The target is an Spx/MgsR family transcriptional regulator from Gammaproteobacteria.

Target sequence: MLTIYGIKNCDTMKKAFTWLDGQGIAYQFHDYKKAALDEKTLDDWLNRVGWQAIVNQKGTTWRKLALDKNTLDNQSIKSIILQNLSMIKRPLLVLDNNNIVLGFDVEQWQHFAPSTMLSAGQAQ

Starting minibinder sequence: NFKEKLKYMKEDEDLKEYYEFFVEFYQKMKNGELSEKDKKLYEEFAEDLEEKGFDAEELLAFIALLQ

None of these binders has been made or tested, so all structures and effects on binding are predictions.

## Mutant 1: K10L, E43K

K10L and E43K together are predicted to improve binding. Neither binder position, in helix 1 and helix 3 respectively, keeps a steady contact with the target before or after mutation. Elsewhere, the binder's E13 now rests against target K33, with which it already forms a salt bridge. The benefit may be indirect, and it cannot be assigned to either mutation. Both are kept, and this mutant becomes the parent, the best design so far and the base for further mutations.

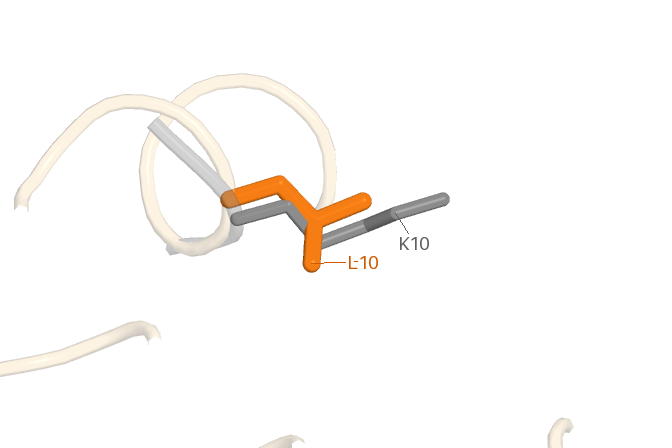
K10L, with the old side chain in gray and the new one in orange; target residues, blue in these close-ups, are too distant to appear here. Dashes in these pictures mark polar contacts in a single prediction; only those that persist from model to model count as bonds in the text.

## Mutant 2: D12Y, E24N, E44D

Computed binding goes down sharply with D12Y, E24N and E44D. In the parent, loop residue D12 hydrogen-bonds to the backbone of target D11, while E24 in helix 2 and E44 in helix 3 form salt bridges with target K64 and R63. Tyrosine is much bulkier than aspartate, asparagine has no charge, and aspartate has less reach than glutamate. Any of these could matter, but the mutant has no reliable docked structure to inspect. The parent stays.

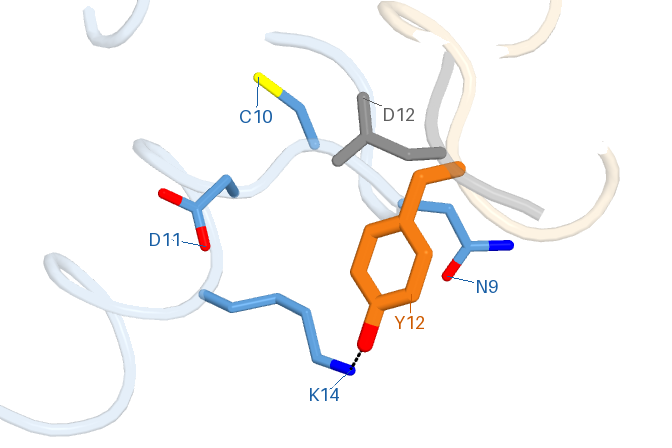
D12Y beside target N9, C10, D11 and K14.

## Mutant 3: D14A, E44L, F45M

The combination of D14A, E44L and F45M is expected to hurt badly. The parent's D14, in helix 2, pairs with target R90, and its E44 pairs with target R63. Neither alanine nor leucine can form a salt bridge. F45 in helix 3 lies against target T60, R63 and K64, and methionine trades its flat ring for a flexible chain. The mutant's placement is uncertain, plausibly because several supports go at once, and it is discarded.

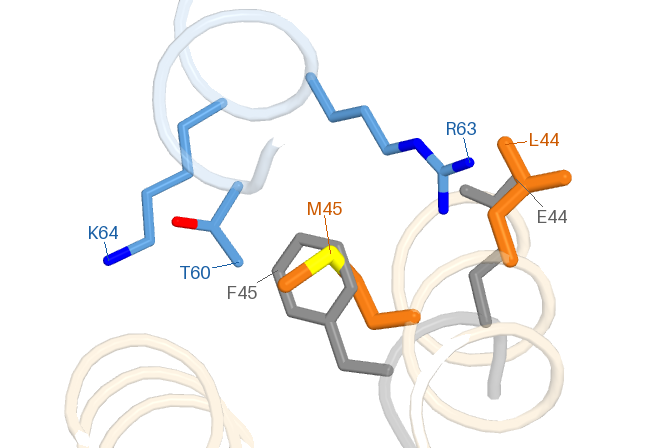
F45M and E44L with target T60, R63 and K64.

## Mutant 4: E11S, K37F, F62G

E11S, K37F and F62G are computed to be favorable as a set. At binder position 37 in helix 3, a lysine hydrogen bond to the backbone of target K64 gives way to a phenylalanine resting on target A66. A nonpolar ring suits alanine's methyl group, and the exchange removes a positive charge near a basic stretch of the target.

S11 in helix 1 only grazes target N9, as E11 does, and position 62 in helix 4 has no lasting target contact with either residue. K37F offers the most visible explanation, but it is not tested alone. All three mutations pass into the new parent.

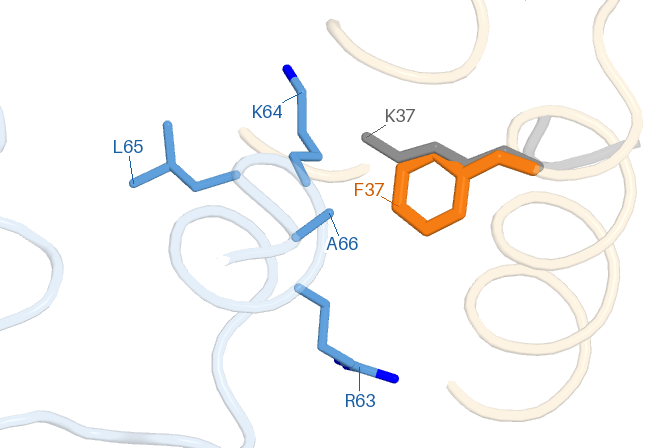
K37F next to target R63, K64, L65 and A66.

## Mutant 5: D12H, F21E, F45R

A mutant carrying D12H, F21E and F45R is predicted to bind far more weakly. In this parent, D12 just brushes target N9, C10 and D11, F21 in helix 2 leans on target K64, and F45 covers target T60, R63 and K64.

Lysine and arginine have hydrocarbon stems beneath their charged tips, and aromatic rings can lie along them. This mutant removes two such rings and puts a positive charge where it may repel R63 and K64. That is an inference, since no trustworthy complex emerges. The parent is retained.

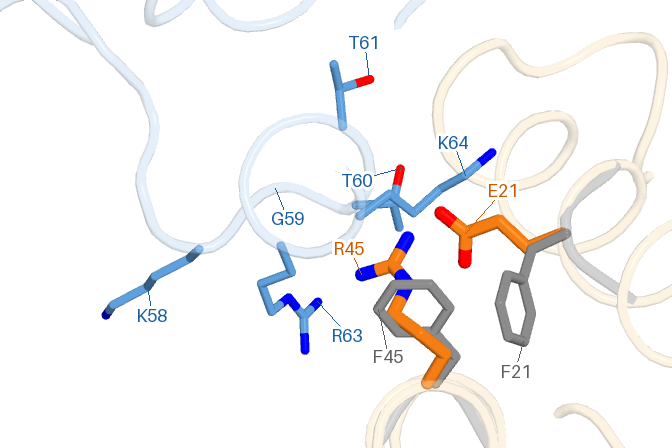
F45R and F21E, overlaid on the earlier design's pose, with target K58, G59, T60, T61, R63 and K64.

## Mutant 6: E17Q, E24R, L41I

Together, E17Q, E24R and L41I are predicted to impair binding severely. The parent's E17, in helix 2, hydrogen-bonds to target T60 and S86, and glutamine would be a weaker acceptor. E24R reverses the charge facing target K64. L41 in helix 3 sits against target R63 and K64, where isoleucine's earlier branch point could alter the fit. The charge reversal is an obvious suspect, but the binder's position is too uncertain to check, and none of the three is kept.

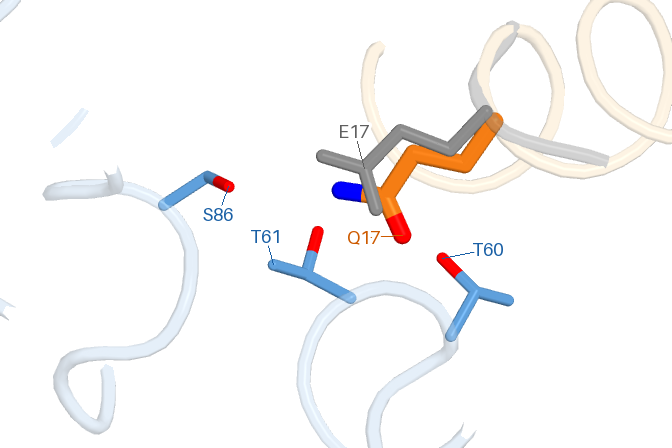
E17Q, overlaid on the earlier design's pose, with target T60, T61 and S86.

## Mutant 7: Y18R, E24Y, L41G

With Y18R, E24Y and L41G, computed binding falls steeply. Y18 in the parent's helix 2 rests on target T60, and arginine would bring a positive charge into an already basic area. Tyrosine at 24 cannot keep the salt bridge to target K64. Glycine at 41 leaves no side chain against target R63 and K64 and may also loosen helix 3. The mutant cannot be docked with confidence and is set aside.

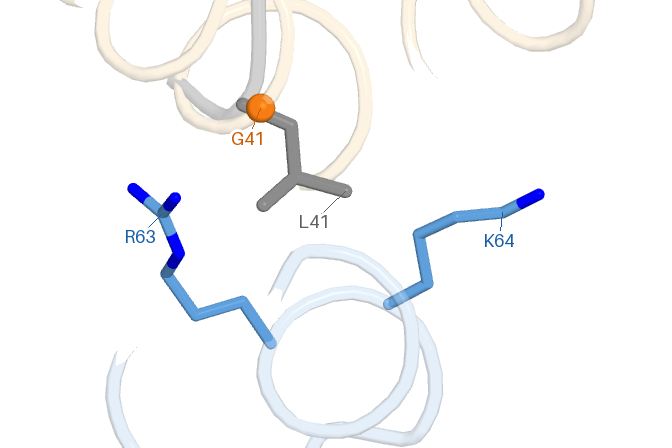
L41G, overlaid on the earlier design's pose, with target R63 and K64.

## Mutant 8: F37V, F45W

Pairing F37V with F45W is computed to be strongly unfavorable. Both positions stay hydrophobic, but their sizes change. Valine may fall short of target A66, which the parent's F37 reaches, and tryptophan may not fit where F45 meets target T60, R63 and K64. No dependable binding mode is found, which suggests that hydrophobicity alone is not enough on this face of helix 3. The parent keeps both phenylalanines.

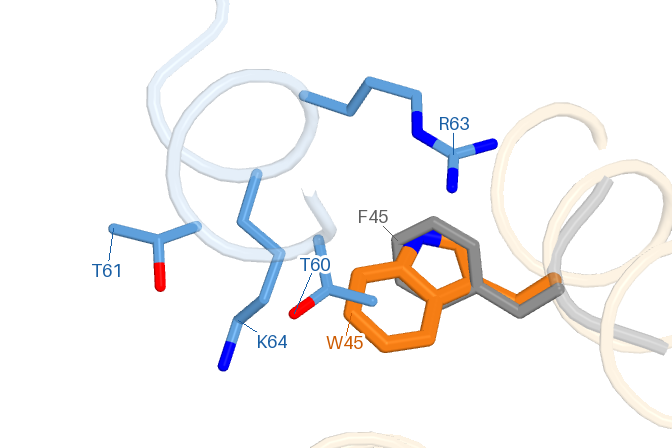
F45W, overlaid on the earlier design's pose, with target T60, T61, R63 and K64.

## Mutant 9: E13H, D14S, Y18L

E13H, D14S and Y18L are expected to hurt a great deal. The parent's E13, at the start of helix 2, touches target I7 and K33, forms a salt bridge with K33, and makes a backbone-to-backbone hydrogen bond with target N9. Its neighbor D14 pairs with target R90. The mutant removes both negative charges and also the ring lying on target T60. These losses may leave helix 2 poorly anchored, though the modelled complex is too doubtful to show it. The parent is unchanged.

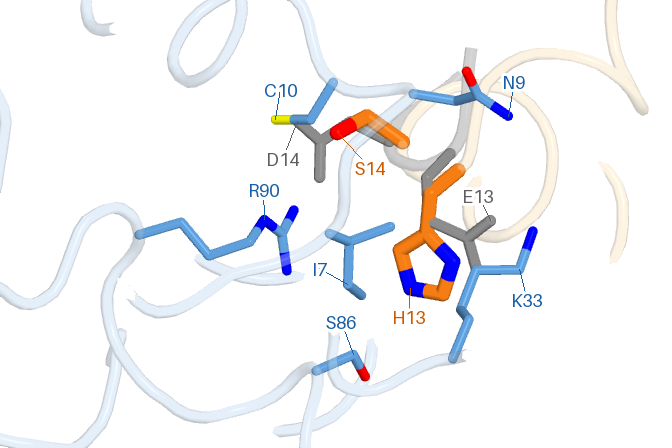
E13H and D14S among target I7, N9, C10, K33, S86 and R90.

## Mutant 10: F37L, F45V

Computed binding drops heavily when F37L is combined with F45V. Smaller aliphatic side chains replace the parent's rings at target A66 and at target T60, R63 and K64. They probably cover less of that surface, and valine is also a poorer helix former. The binder finds no convincing placement and neither mutation is isolated, so the blame cannot be divided. Both are dropped.

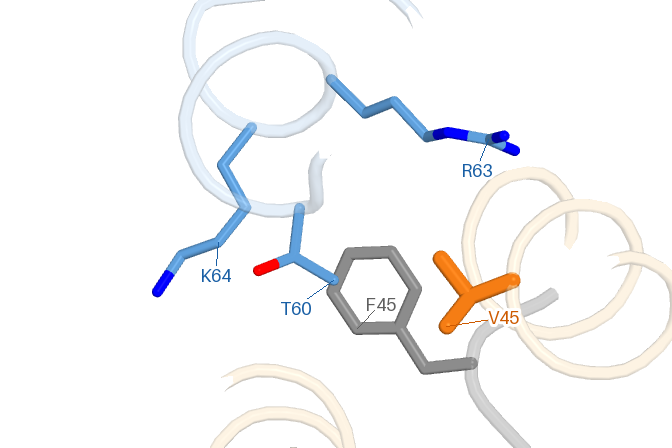
F45V facing target T60, R63 and K64.

## Mutant 11: E13Y, Y18Q

E13Y with Y18Q is predicted to weaken binding. The binder's Y13 keeps the backbone hydrogen bond to target N9, which needs no particular side chain. It still touches target I7 and K33 and also reaches S86, but the salt bridge with K33 is gone. Q18 remains against target T60, while the binder's E17 shifts its hydrogen bond from T60 to T61 and now simply leans on T60.

The added contacts apparently do not make up for the lost charge pair, the lost ring at 18, or both. The parent stays.

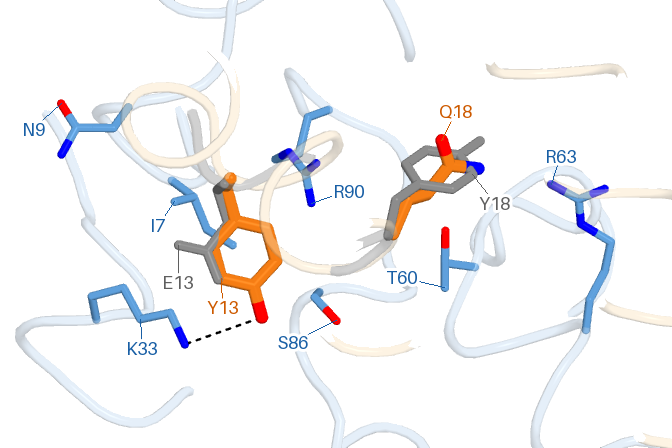
E13Y and Y18Q with target I7, N9, K33, T60, R63, S86 and R90.

## Mutant 12: F21P, F37W, F45L

Combining F21P, F37W and F45L is computed to be highly unfavorable. Proline removes the parent's ring from target K64 and, lacking a backbone NH, is likely to distort helix 2. Tryptophan adds bulk at target A66, while leucine offers less surface to target T60, R63 and K64. The predicted arrangement is unreliable, so damage to the fold cannot be told apart from a poor fit. The mutant is not carried forward.

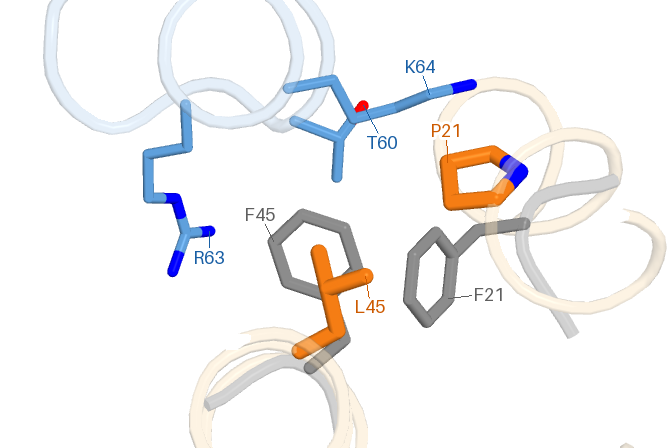
F45L and F21P, overlaid on the earlier design's pose, with target T60, R63 and K64.

## Mutant 13: E13Q, L41M, F45Y

E13Q, L41M and F45Y are predicted to impair binding greatly. Each is chemically conservative, yet glutamine gives up the salt bridge to target K33, and methionine changes the shape presented to target R63 and K64. Tyrosine adds a hydroxyl that may lack room or a partner near target T60, R63 and K64. The mutant has no well-defined position on the target, a reminder that modest substitutions can be costly in combination. The parent remains in place.

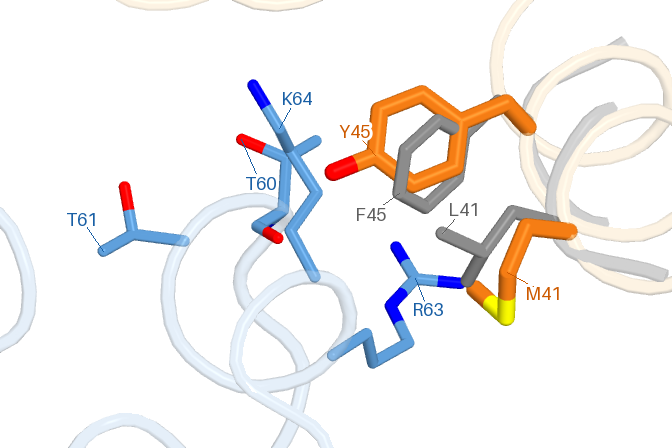
F45Y and L41M, overlaid on the earlier design's pose, with target T60, T61, R63 and K64.

## Mutant 14: D14H, F21I, L41P

Computed binding goes far down with D14H, F21I and L41P. Histidine cannot supply the negative charge that the parent's D14 offers target R90, and isoleucine removes the ring against target K64. Proline falls within helix 3, where it could disturb L41's contact with target R63 and K64 as well as the nearby F45. These reasons remain inferences, as no credible complex is obtained, and the mutations are discarded.

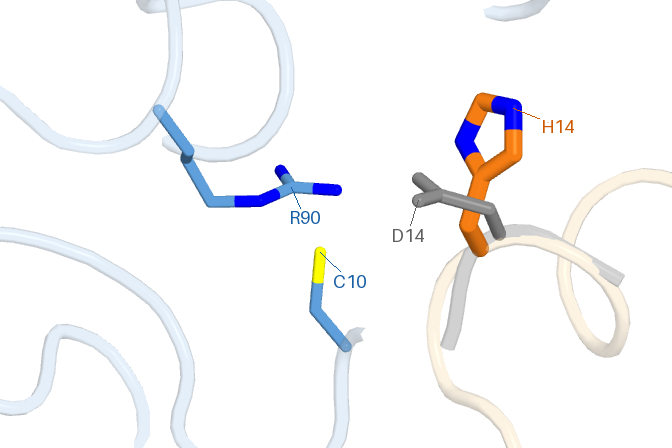
D14H, overlaid on the earlier design's pose, with target C10 and R90.

## Mutant 15: N1S, F54I, D55N

N1S, F54I and D55N are together expected to help. All three lie in binder loops, N1S at the amino terminus and the other two following helix 3. None holds a steady contact with the target in parent or mutant, so the contacts do not explain the gain. An effect on the binder's own conformation is possible. This mutant becomes the parent.

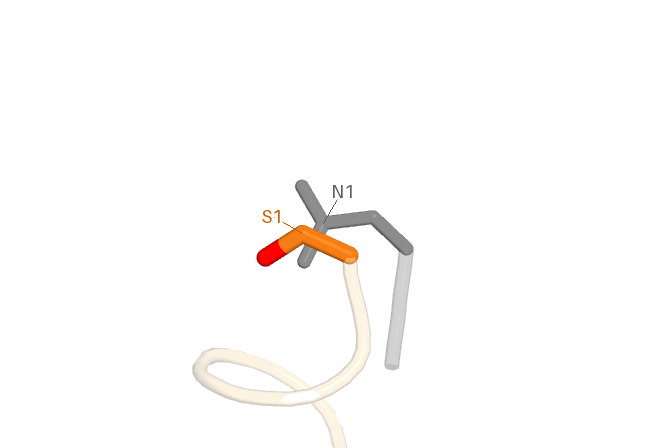
N1S, with no target residue near enough to be drawn.

## Mutant 16: D12N, Y18E, L41M

The set D12N, Y18E and L41M is predicted to weaken binding drastically. In this parent, D12 hydrogen-bonds to the backbone of target D11, a bond that neutral asparagine may make less well. Glutamate replaces the ring on target T60 with a charge, and methionine reshapes the contact with target R63 and K64. The mutant's docking is unresolved, but the result suggests that adding an acid near a basic patch need not compensate for disturbed packing. The parent is kept.

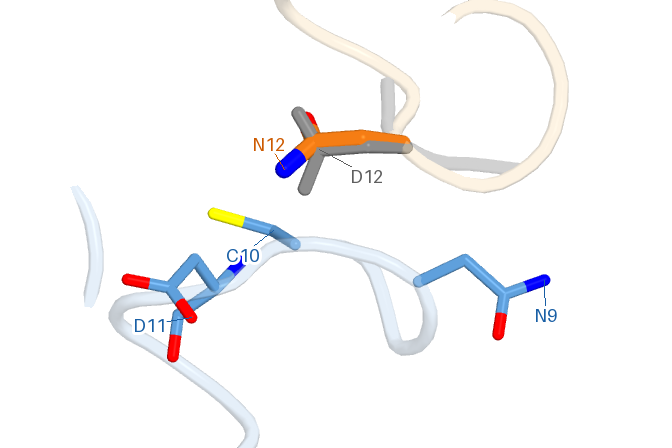
D12N, overlaid on the earlier design's pose, with target N9, C10 and D11.

## What the predictions favor

The best design is mutant 15, which carries N1S, K10L, E11S, K37F, E43K, F54I, D55N and F62G. Its interface is modelled with confidence, and it is predicted to bind far better than the starting design.

Final sequence: SFKEKLKYMLSDEDLKEYYEFFVEFYQKMKNGELSEFDKKLYKEFAEDLEEKGINAEELLAGIALLQ

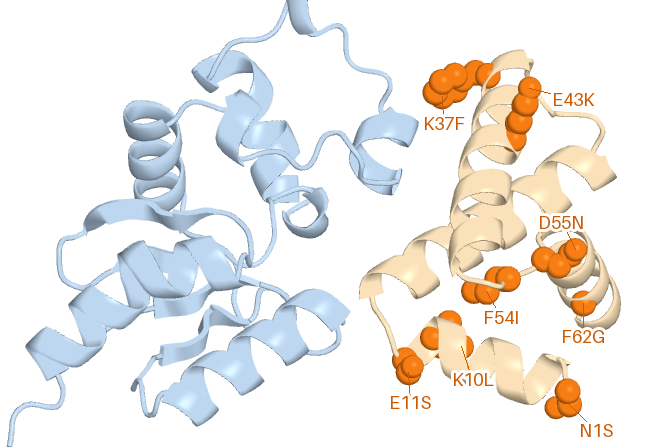
The final complex, with the target in pale blue, the binder in pale orange and side chains that differ from the start as orange spheres.

The predictions favor a binder that meets this target's basic residues with acids: E13 for target K33, D14 for R90, E24 for K64, and E44 and D48 for R63. Hydrogen bonds add to these, from binder D12 to the backbone of target D11, from the E13 backbone to that of target N9, and from E17 to target T60 and S86.

They also favor aromatic and nonpolar side chains over the target's helical T60, R63 and K64. Binder Y18 covers T60, F21 covers K64, L41 lies along R63 and K64, and F45 spans all three. In the final design, F37 extends this patch across target K64 and A66.

The changes to avoid are removing or reversing the acidic charges, resizing or charging the packing residues, and putting proline or glycine into the contacting helices. Every mutant that replaces F45 or L41 fares far worse in prediction, although each carries other mutations, so no single residue is shown to be essential. The computed gains come from sets that leave the salt bridges and central packing intact and change the edge of the interface or positions away from it.